Designing a nanobody against phosphinothricin N-acetyltransferase

How does a protein grip a surface where greasy, polar and charged groups lie side by side? Burying hydrocarbon is generally favorable, but stripping water from a charge is costly unless a suitable partner takes its place. That is the problem posed by this site, built mostly of helices and loops, on phosphinothricin N-acetyltransferase from Bacillota.

The target sequence is: MRKFRLATEADAGAIAAIYAPYVMTPITFDTEAPTASDFAGRIAELQQTYPFLVAEVDGKIVGYAYAHRFRERAAYQWGAELSIYLVRDYHRRGTGRALYEALLKILKRQGFRMAYGCITVPNPASVALHEKLGFRPVGVLRSAGWKGGAWHDVMWLERRLGAGTGAPTPIVPIGEIGVSDILDAYRED

The binder is a nanobody, whose framework carries the variable loops CDR1, CDR2 and CDR3. Its starting sequence is: EVQLVESGGGLVKPGGSLRLSCAASGFPVNKYAMAWFRQAPGKEREFVSAIFPAGDTYYADSVKGRFTISRDNAKNSLYLQMNSLRAEDTAVYYCAAVEILDLGDFEIYWGQGTLVTVSS

Structure prediction before any mutation:
Amino acid sequence: MRKFRLATEADAGAIAAIYAPYVMTPITFDTEAPTASDFAGRIAELQQTYPFLVAEVDGKIVGYAYAHRFRERAAYQWGAELSIYLVRDYHRRGTGRALYEALLKILKRQGFRMAYGCITVPNPASVALHEKLGFRPVGVLRSAGWKGGAWHDVMWLERRLGAGTGAPTPIVPIGEIGVSDILDAYRED
Amino acid sequence: EVQLVESGGGLVKPGGSLRLSCAASGFPVNKYAMAWFRQAPGKEREFVSAIFPAGDTYYADSVKGRFTISRDNAKNSLYLQMNSLRAEDTAVYYCAAVEILDLGDFEIYWGQGTLVTVSS
């Protein structure tokens, strides 16, 4: 009974619980785990424009994925950076790929032209997932962050979301488009 | 086999202090990232504090200045000194250990928890 849906602020506690163990790893550069209140605020703010998805299995949230602004200056607004986190038991089960696929389809429908990923490396599983989803490595930032007594490298990846070369259309905010057909395609009974 | 056993929970009045212990077996505590998490009734488990193998320590904002994480490598134990306790600190406290695996993956091990109640 797997289904995907947009997050609500009521999901913030479960989302915070999924994220918190990652703070103990170099997978994220956060050194303090955001609270449920912090995530509720992030969900509300991001979903003024961007999709924030949760994956449910048997009514329990097992993962989430969202997009956010790539860079602050207005010319960058047609690019989005993606993030995904799953409970440990759901790594390597295809849920991460499906959640990213849904997210990418939504972003394309909204009018975004580029998607970006940012991964602490080495992480061959995450690199392989991104490449299967059509991302290409852009490059590696050496010694990008200090955490846990070591320097860590970061890889950036990019994926084009449309074929057109003309002027972009305005981004349609997530609350102004229908996404149920996209999300329902990933339901598993 | 990795095992974590918490102790030292109990009932304490607001403003009081308590020291939690976590006895680890199956690995040296200075080789893994070690942490305390807590879960209040009706809430999700949340991060409290961590100590990394190199000795770096981190704290949730809600506990900074009141809680201190430490470890004793000879006793293979993790500690949480909790001072200036508040009603919102009431929770089951869990010891956790994170093993960083090759290829950027990880494993997390949990203790069974010890209850801390802060009440008048």

Residues are numbered sequentially along each chain, not by an antibody scheme. All structures and outcomes here come from computation, and none from experiment. Each step mutates the current lead, meaning the best design so far, and is compared with it.

Step 1. Problem: What happens when Asp56Leu replaces an acid in the binder's CDR2 with a hydrocarbon? Solution: Computed binding goes down, and the starting design remains the current lead. Neither version is placed reliably on the target, so contacts cannot explain the difference.

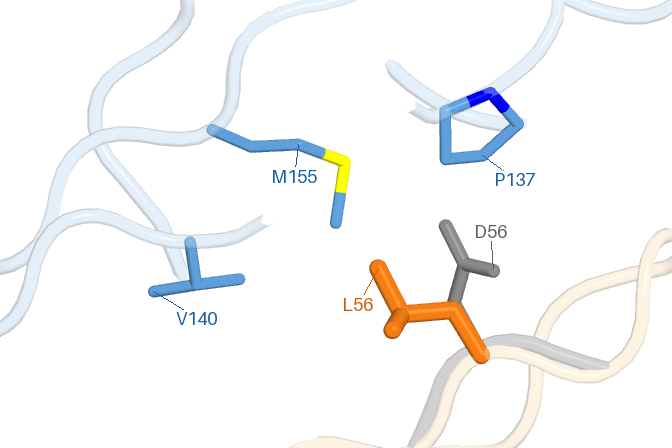
Asp56Leu near target Pro137, Val140 and Met155, with the old binder laid onto the new pose, the old side chain gray, the new one orange and target residues blue. Here and below, any dashes link polar atoms that lie close in one sampled model; only those that persist from model to model count as bonds in the text.

Step 2. Problem: How does Phe52Leu, which trades an aromatic ring in CDR2 for a smaller branched chain, fare? Solution: It comes out behind in the prediction, and Phe52 stays. The ring may offer useful surface, but with both poses uncertain that is only a guess.

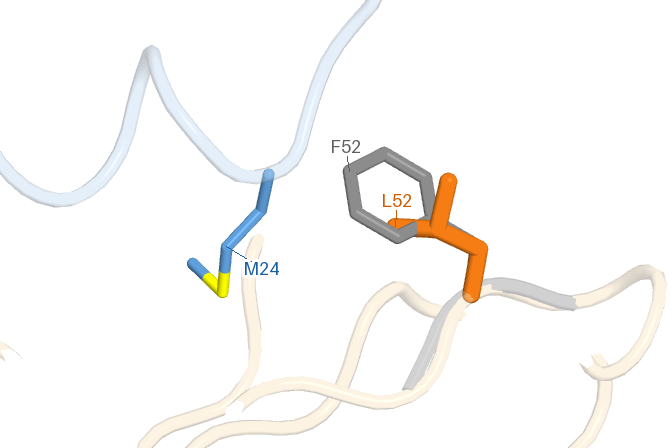
Phe52Leu beside target Met24, with the old binder laid onto the new pose.

Step 3. Problem: Asp105Glu lengthens an acid in CDR3 by one carbon. What follows? Solution: The mutation is expected to hurt and is dropped. The charge is unchanged, and without a trustworthy pose for either design the cause remains open.

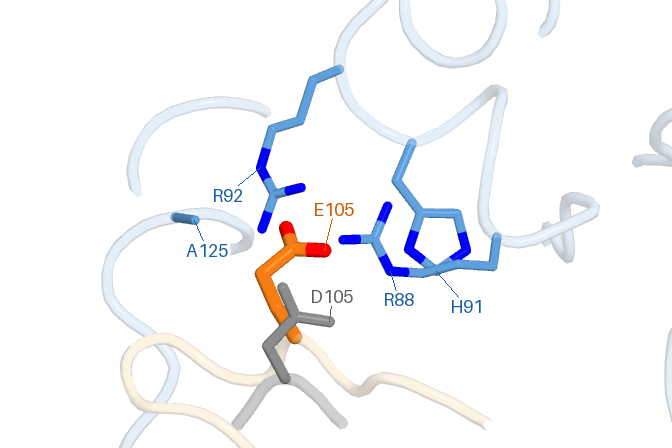
Asp105Glu with target Arg88, His91, Arg92 and Ala125.

Step 4. Problem: What does Leu103Asp do, putting an acid in place of a hydrocarbon in CDR3? Solution: Computed binding goes up sharply, and this variant becomes the current lead. With leucine the binder has no dependable placement. Now it has one, in which Asp103 forms a salt bridge with target Arg92, rests against target Ala125 and shares a backbone-to-backbone hydrogen bond with that alanine. Pairing a short, negative side chain with the positive arginine plausibly fixes the loop in place.

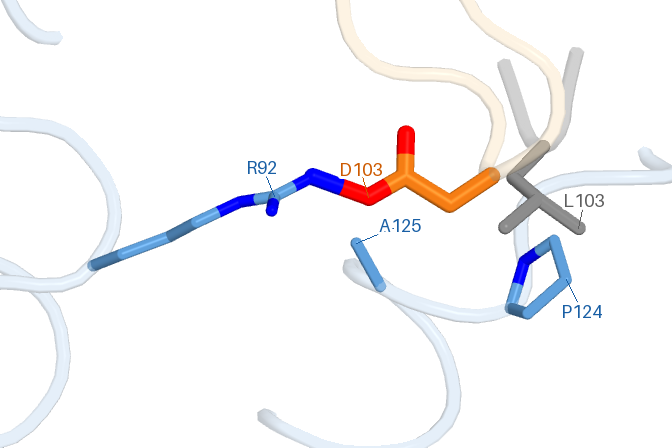
Leu103Asp with target Arg92, Pro124 and Ala125.

Step 5. Problem: Met34His brings a polar ring into CDR1. How does the design respond? Solution: Predicted binding is about level, and Met34 is retained. Either residue only grazes target Met24, which may be why the swap matters so little. A contact between binder Glu44 and target Ala14 disappears without evident cost.

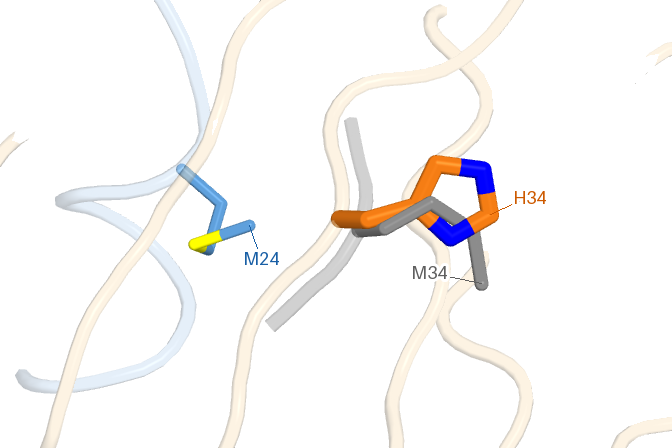
Met34His beside target Met24.

Step 6. Problem: What is the effect of Asp103Met, which makes this CDR3 side chain long, flexible and neutral? Solution: It comes out far behind in the prediction, so Asp103 stays. Methionine leans on target Pro124, but the salt bridge to Arg92 and the contacts with Ala125 are gone. Binder Asp105 and Phe106 also lose their packing against target His91, suggesting that position 103 helps seat its neighbors.

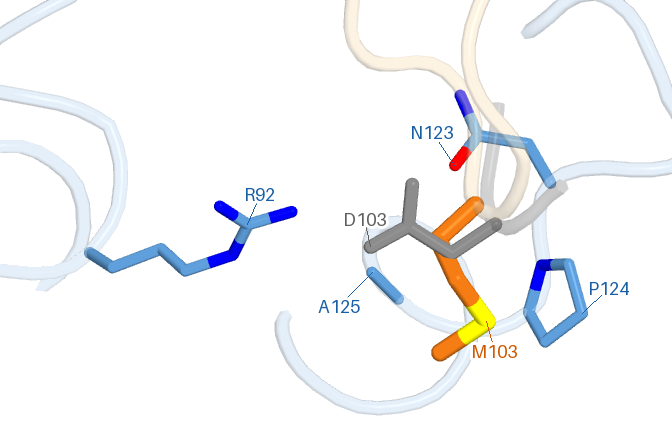
Asp103Met with target Arg92, Asn123, Pro124 and Ala125.

Step 7. Problem: Val98Tyr places a large aromatic group near the beginning of CDR3. Which way does the prediction move? Solution: Computed binding goes down steeply, and the mutation is discarded. Valine lies against target Met24, whereas the tyrosine variant cannot be placed with confidence. The likely reading is that there is too little room for the ring.

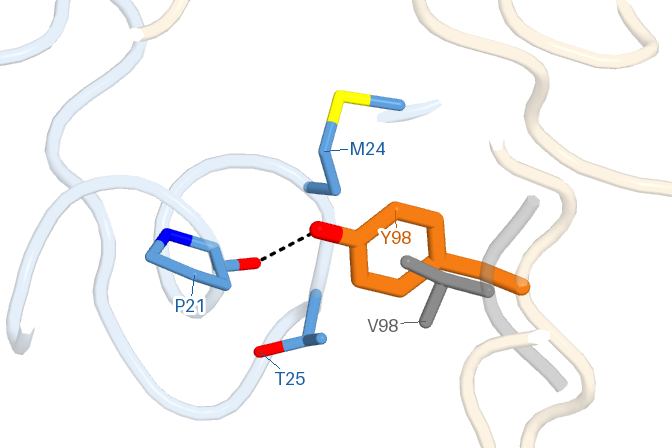
Val98Tyr with target Pro21, Met24 and Thr25.

Step 8. Problem: How does a branched hydrocarbon, introduced by Asp103Ile, perform in CDR3? Solution: It is expected to hurt badly, and the current lead stands. Aspartate's links to target Arg92 and Ala125 give way to an uncertain pose. Isoleucine cannot form a salt bridge, which probably accounts for much of the loss.

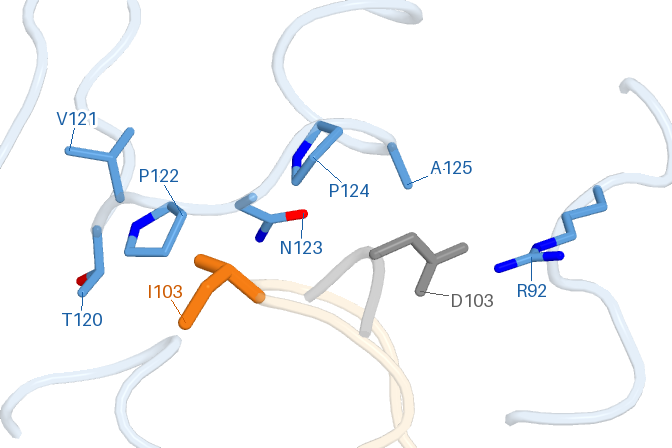
Asp103Ile, with the variant laid onto the earlier design's pose, near target Arg92 and the stretch from Thr120 to Ala125.

Step 9. Problem: What comes of making Ile100Met and Glu107Asp together in CDR3? Solution: The pair comes out ahead in the prediction, and both are carried forward. Where Ile100 touches target Thr25, the longer, unbranched Met100 reaches Pro26 as well. At binder position 107, the shorter acid keeps the salt bridge to target Arg88. Broader packing or a less floppy charge pair could each contribute, but neither mutation is tried alone, so neither can claim the gain.

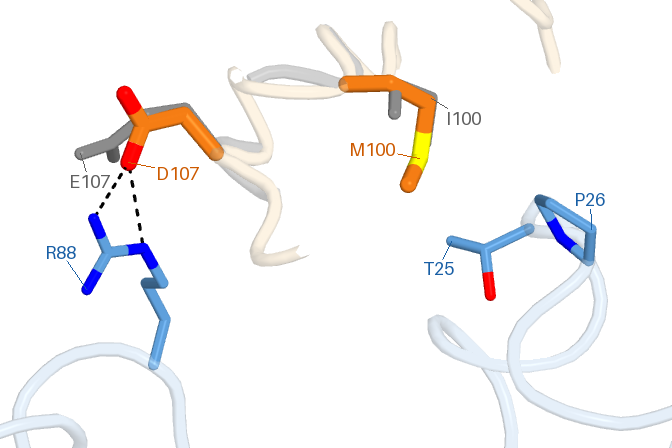
Ile100Met and Glu107Asp with target Thr25, Pro26 and Arg88.

Step 10. Problem: Val98Ala trims a CDR3 side chain to a methyl group. What is the result? Solution: Computed binding goes up, and the variant takes over as the current lead. Alanine still touches target Met24, as valine does. Elsewhere, binder Phe47 now meets target Val23, binder Ala96 meets Met24, and binder Phe106 exchanges its contact with target His91 for one with Pro21. A smaller residue seems to let the surfaces settle together, a reading that also fits the tyrosine result in step 7.

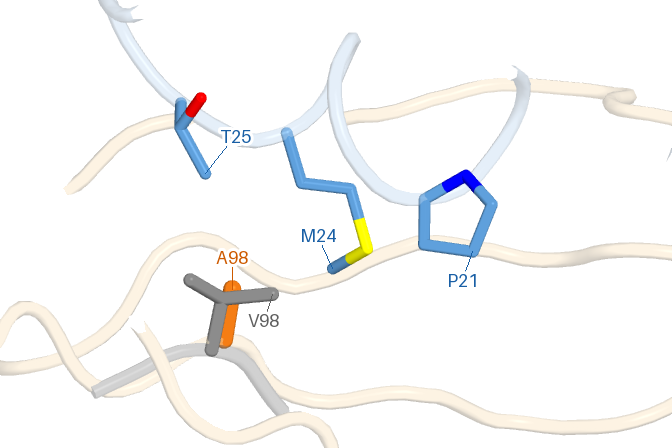
Val98Ala with target Pro21, Met24 and Thr25.

Step 11. Problem: How do Ala35Trp in CDR1 and Phe52Leu in CDR2 behave in combination? Solution: They come out far behind in the prediction, and neither is kept. In the current lead both positions touch target Met24, and Phe52 also lies against target Lys147 and Gly148. The double mutant has no reliable pose. Tryptophan may crowd Met24, but Phe52Leu is unfavorable by itself in step 1, so the blame cannot be given to tryptophan alone.

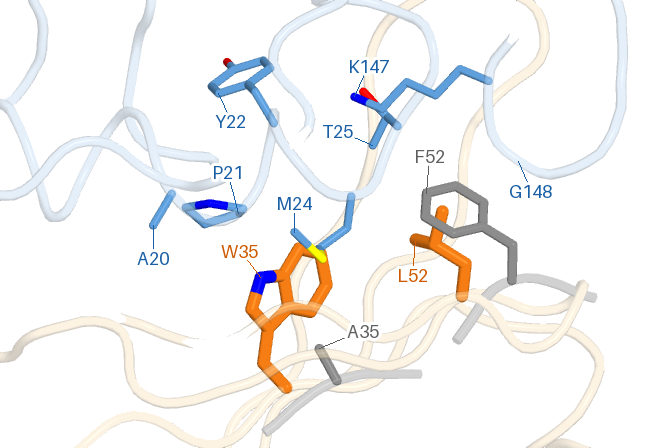
Ala35Trp and Phe52Leu with target residues including Met24, Lys147 and Gly148.

Step 12. Problem: What happens if Asp103Leu returns the starting residue to the present CDR3? Solution: Computed binding goes down, and aspartate is kept. Leucine preserves the backbone hydrogen bond to target Ala125 but loses the packing there and the salt bridge to Arg92. Because the backbone link survives, the comparison points to the aspartate side chain as valuable in itself.

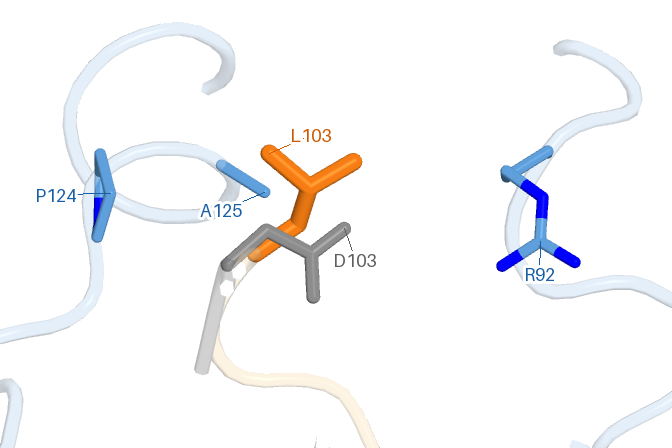
Asp103Leu with target Arg92, Pro124 and Ala125.

Step 13. Problem: Asp105Leu makes the same chemical exchange two residues along CDR3. How does it fare? Solution: The prediction is essentially unchanged, and the current lead keeps Asp105. Aspartate forms a salt bridge with target Arg88 and both touches and hydrogen bonds to His91. Leucine instead nestles against target His91, Arg92 and Ala125. The added packing may offset the lost polar bonds, and Arg88 has another partner in binder Asp107. Seeing a salt bridge in a model does not tell us that it is needed.

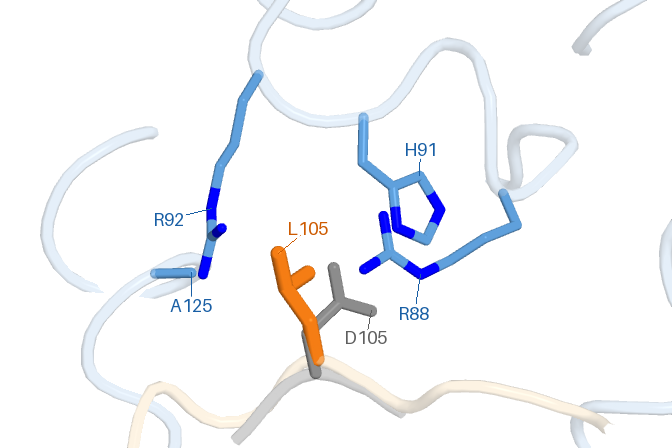
Asp105Leu with target Arg88, His91, Arg92 and Ala125.

Step 14. Problem: What does Asp103Met do now that CDR3 carries Ala98, Met100 and Asp107? Solution: It is expected to hurt, and it is set aside. Methionine again touches target Pro124 and forfeits the Arg92 salt bridge, though here the backbone hydrogen bond to Ala125 holds. The penalty is milder than in step 6, perhaps because the intervening mutations support the loop.

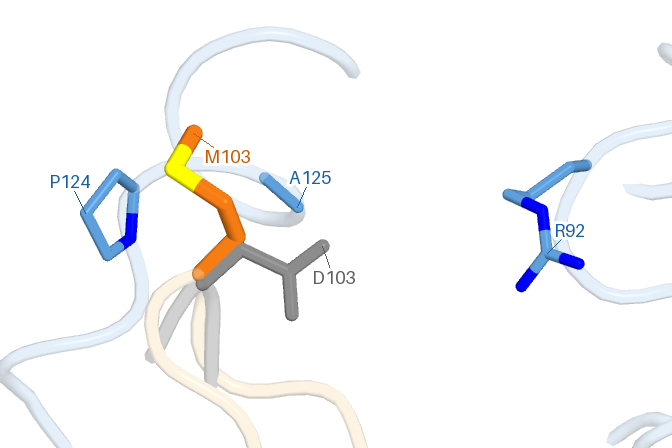
Asp103Met with target Arg92, Pro124 and Ala125.

Step 15. Problem: Asp103Tyr gives CDR3 an aromatic ring tipped with a hydroxyl. How does that compare? Solution: It comes out behind in the prediction and is not adopted. Tyrosine can in principle stack against arginine, but here it only brushes target Arg92, Asn123, Pro124 and Ala125. Such glancing contact apparently cannot replace aspartate's salt bridge and backbone hydrogen bond.

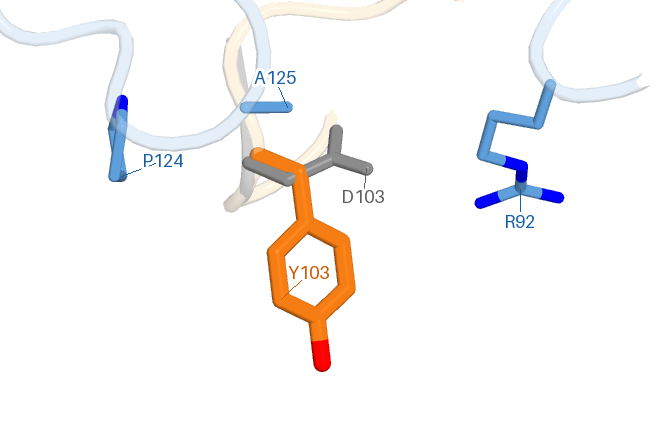
Asp103Tyr with target Arg92, Pro124 and Ala125.

The best design overall is the one from step 10, carrying Val98Ala, Ile100Met, Leu103Asp and Glu107Asp. It comes out far ahead of the start in the prediction, and its interface is modelled with confidence.

Its sequence is: EVQLVESGGGLVKPGGSLRLSCAASGFPVNKYAMAWFRQAPGKEREFVSAIFPAGDTYYADSVKGRFTISRDNAKNSLYLQMNSLRAEDTAVYYCAAAEMLDDGDFDIYWGQGTLVTVSS

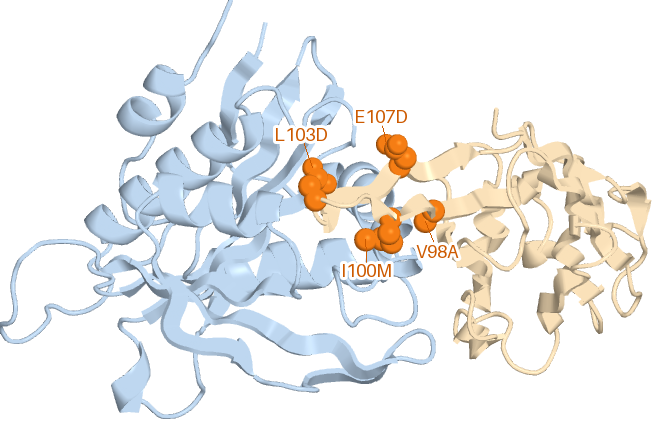
The whole final complex, with the target pale blue, the binder pale orange and the side chains that differ from the start as orange spheres.

What, then, does this target want from a binder? The predictions favor an acidic CDR3 facing the target's arginines. The clearest preference is for aspartate at binder position 103, paired with target Arg92 while its backbone bonds to Ala125. Binder Asp105 and Asp107 both engage target Arg88, although leucine serves about equally well at 105. Met100, spanning target Thr25 and Pro26, is favored together with Asp107.

The predictions also favor a roomy, nonpolar cradle for target Met24, lined by binder alanines 33, 35, 96 and 98 and by the rings of Phe37 and Phe52. The evidence for a small side chain is most direct at 98, and phenylalanine is preferred to leucine at 52. Binder Phe106 extends the packing across target Pro21, Tyr22, Thr25 and Ile27. The framework adds Phe47 against target Val23 and a salt bridge from Lys64 to target Glu32, while binder Asp56 and Tyr58 hydrogen bond to the target backbone at Gly149 and Gly148, respectively. Most of these supporting positions are never varied, so their roles rest on the modelled structure alone.

The changes to avoid, as far as the predictions go, are hydrophobic or aromatic residues at 103, bulk at 98, and tryptophan at 35 combined with leucine at 52. Leucine at 56 and glutamate at 105 are also disfavored, though each is tried only in a design whose pose is uncertain.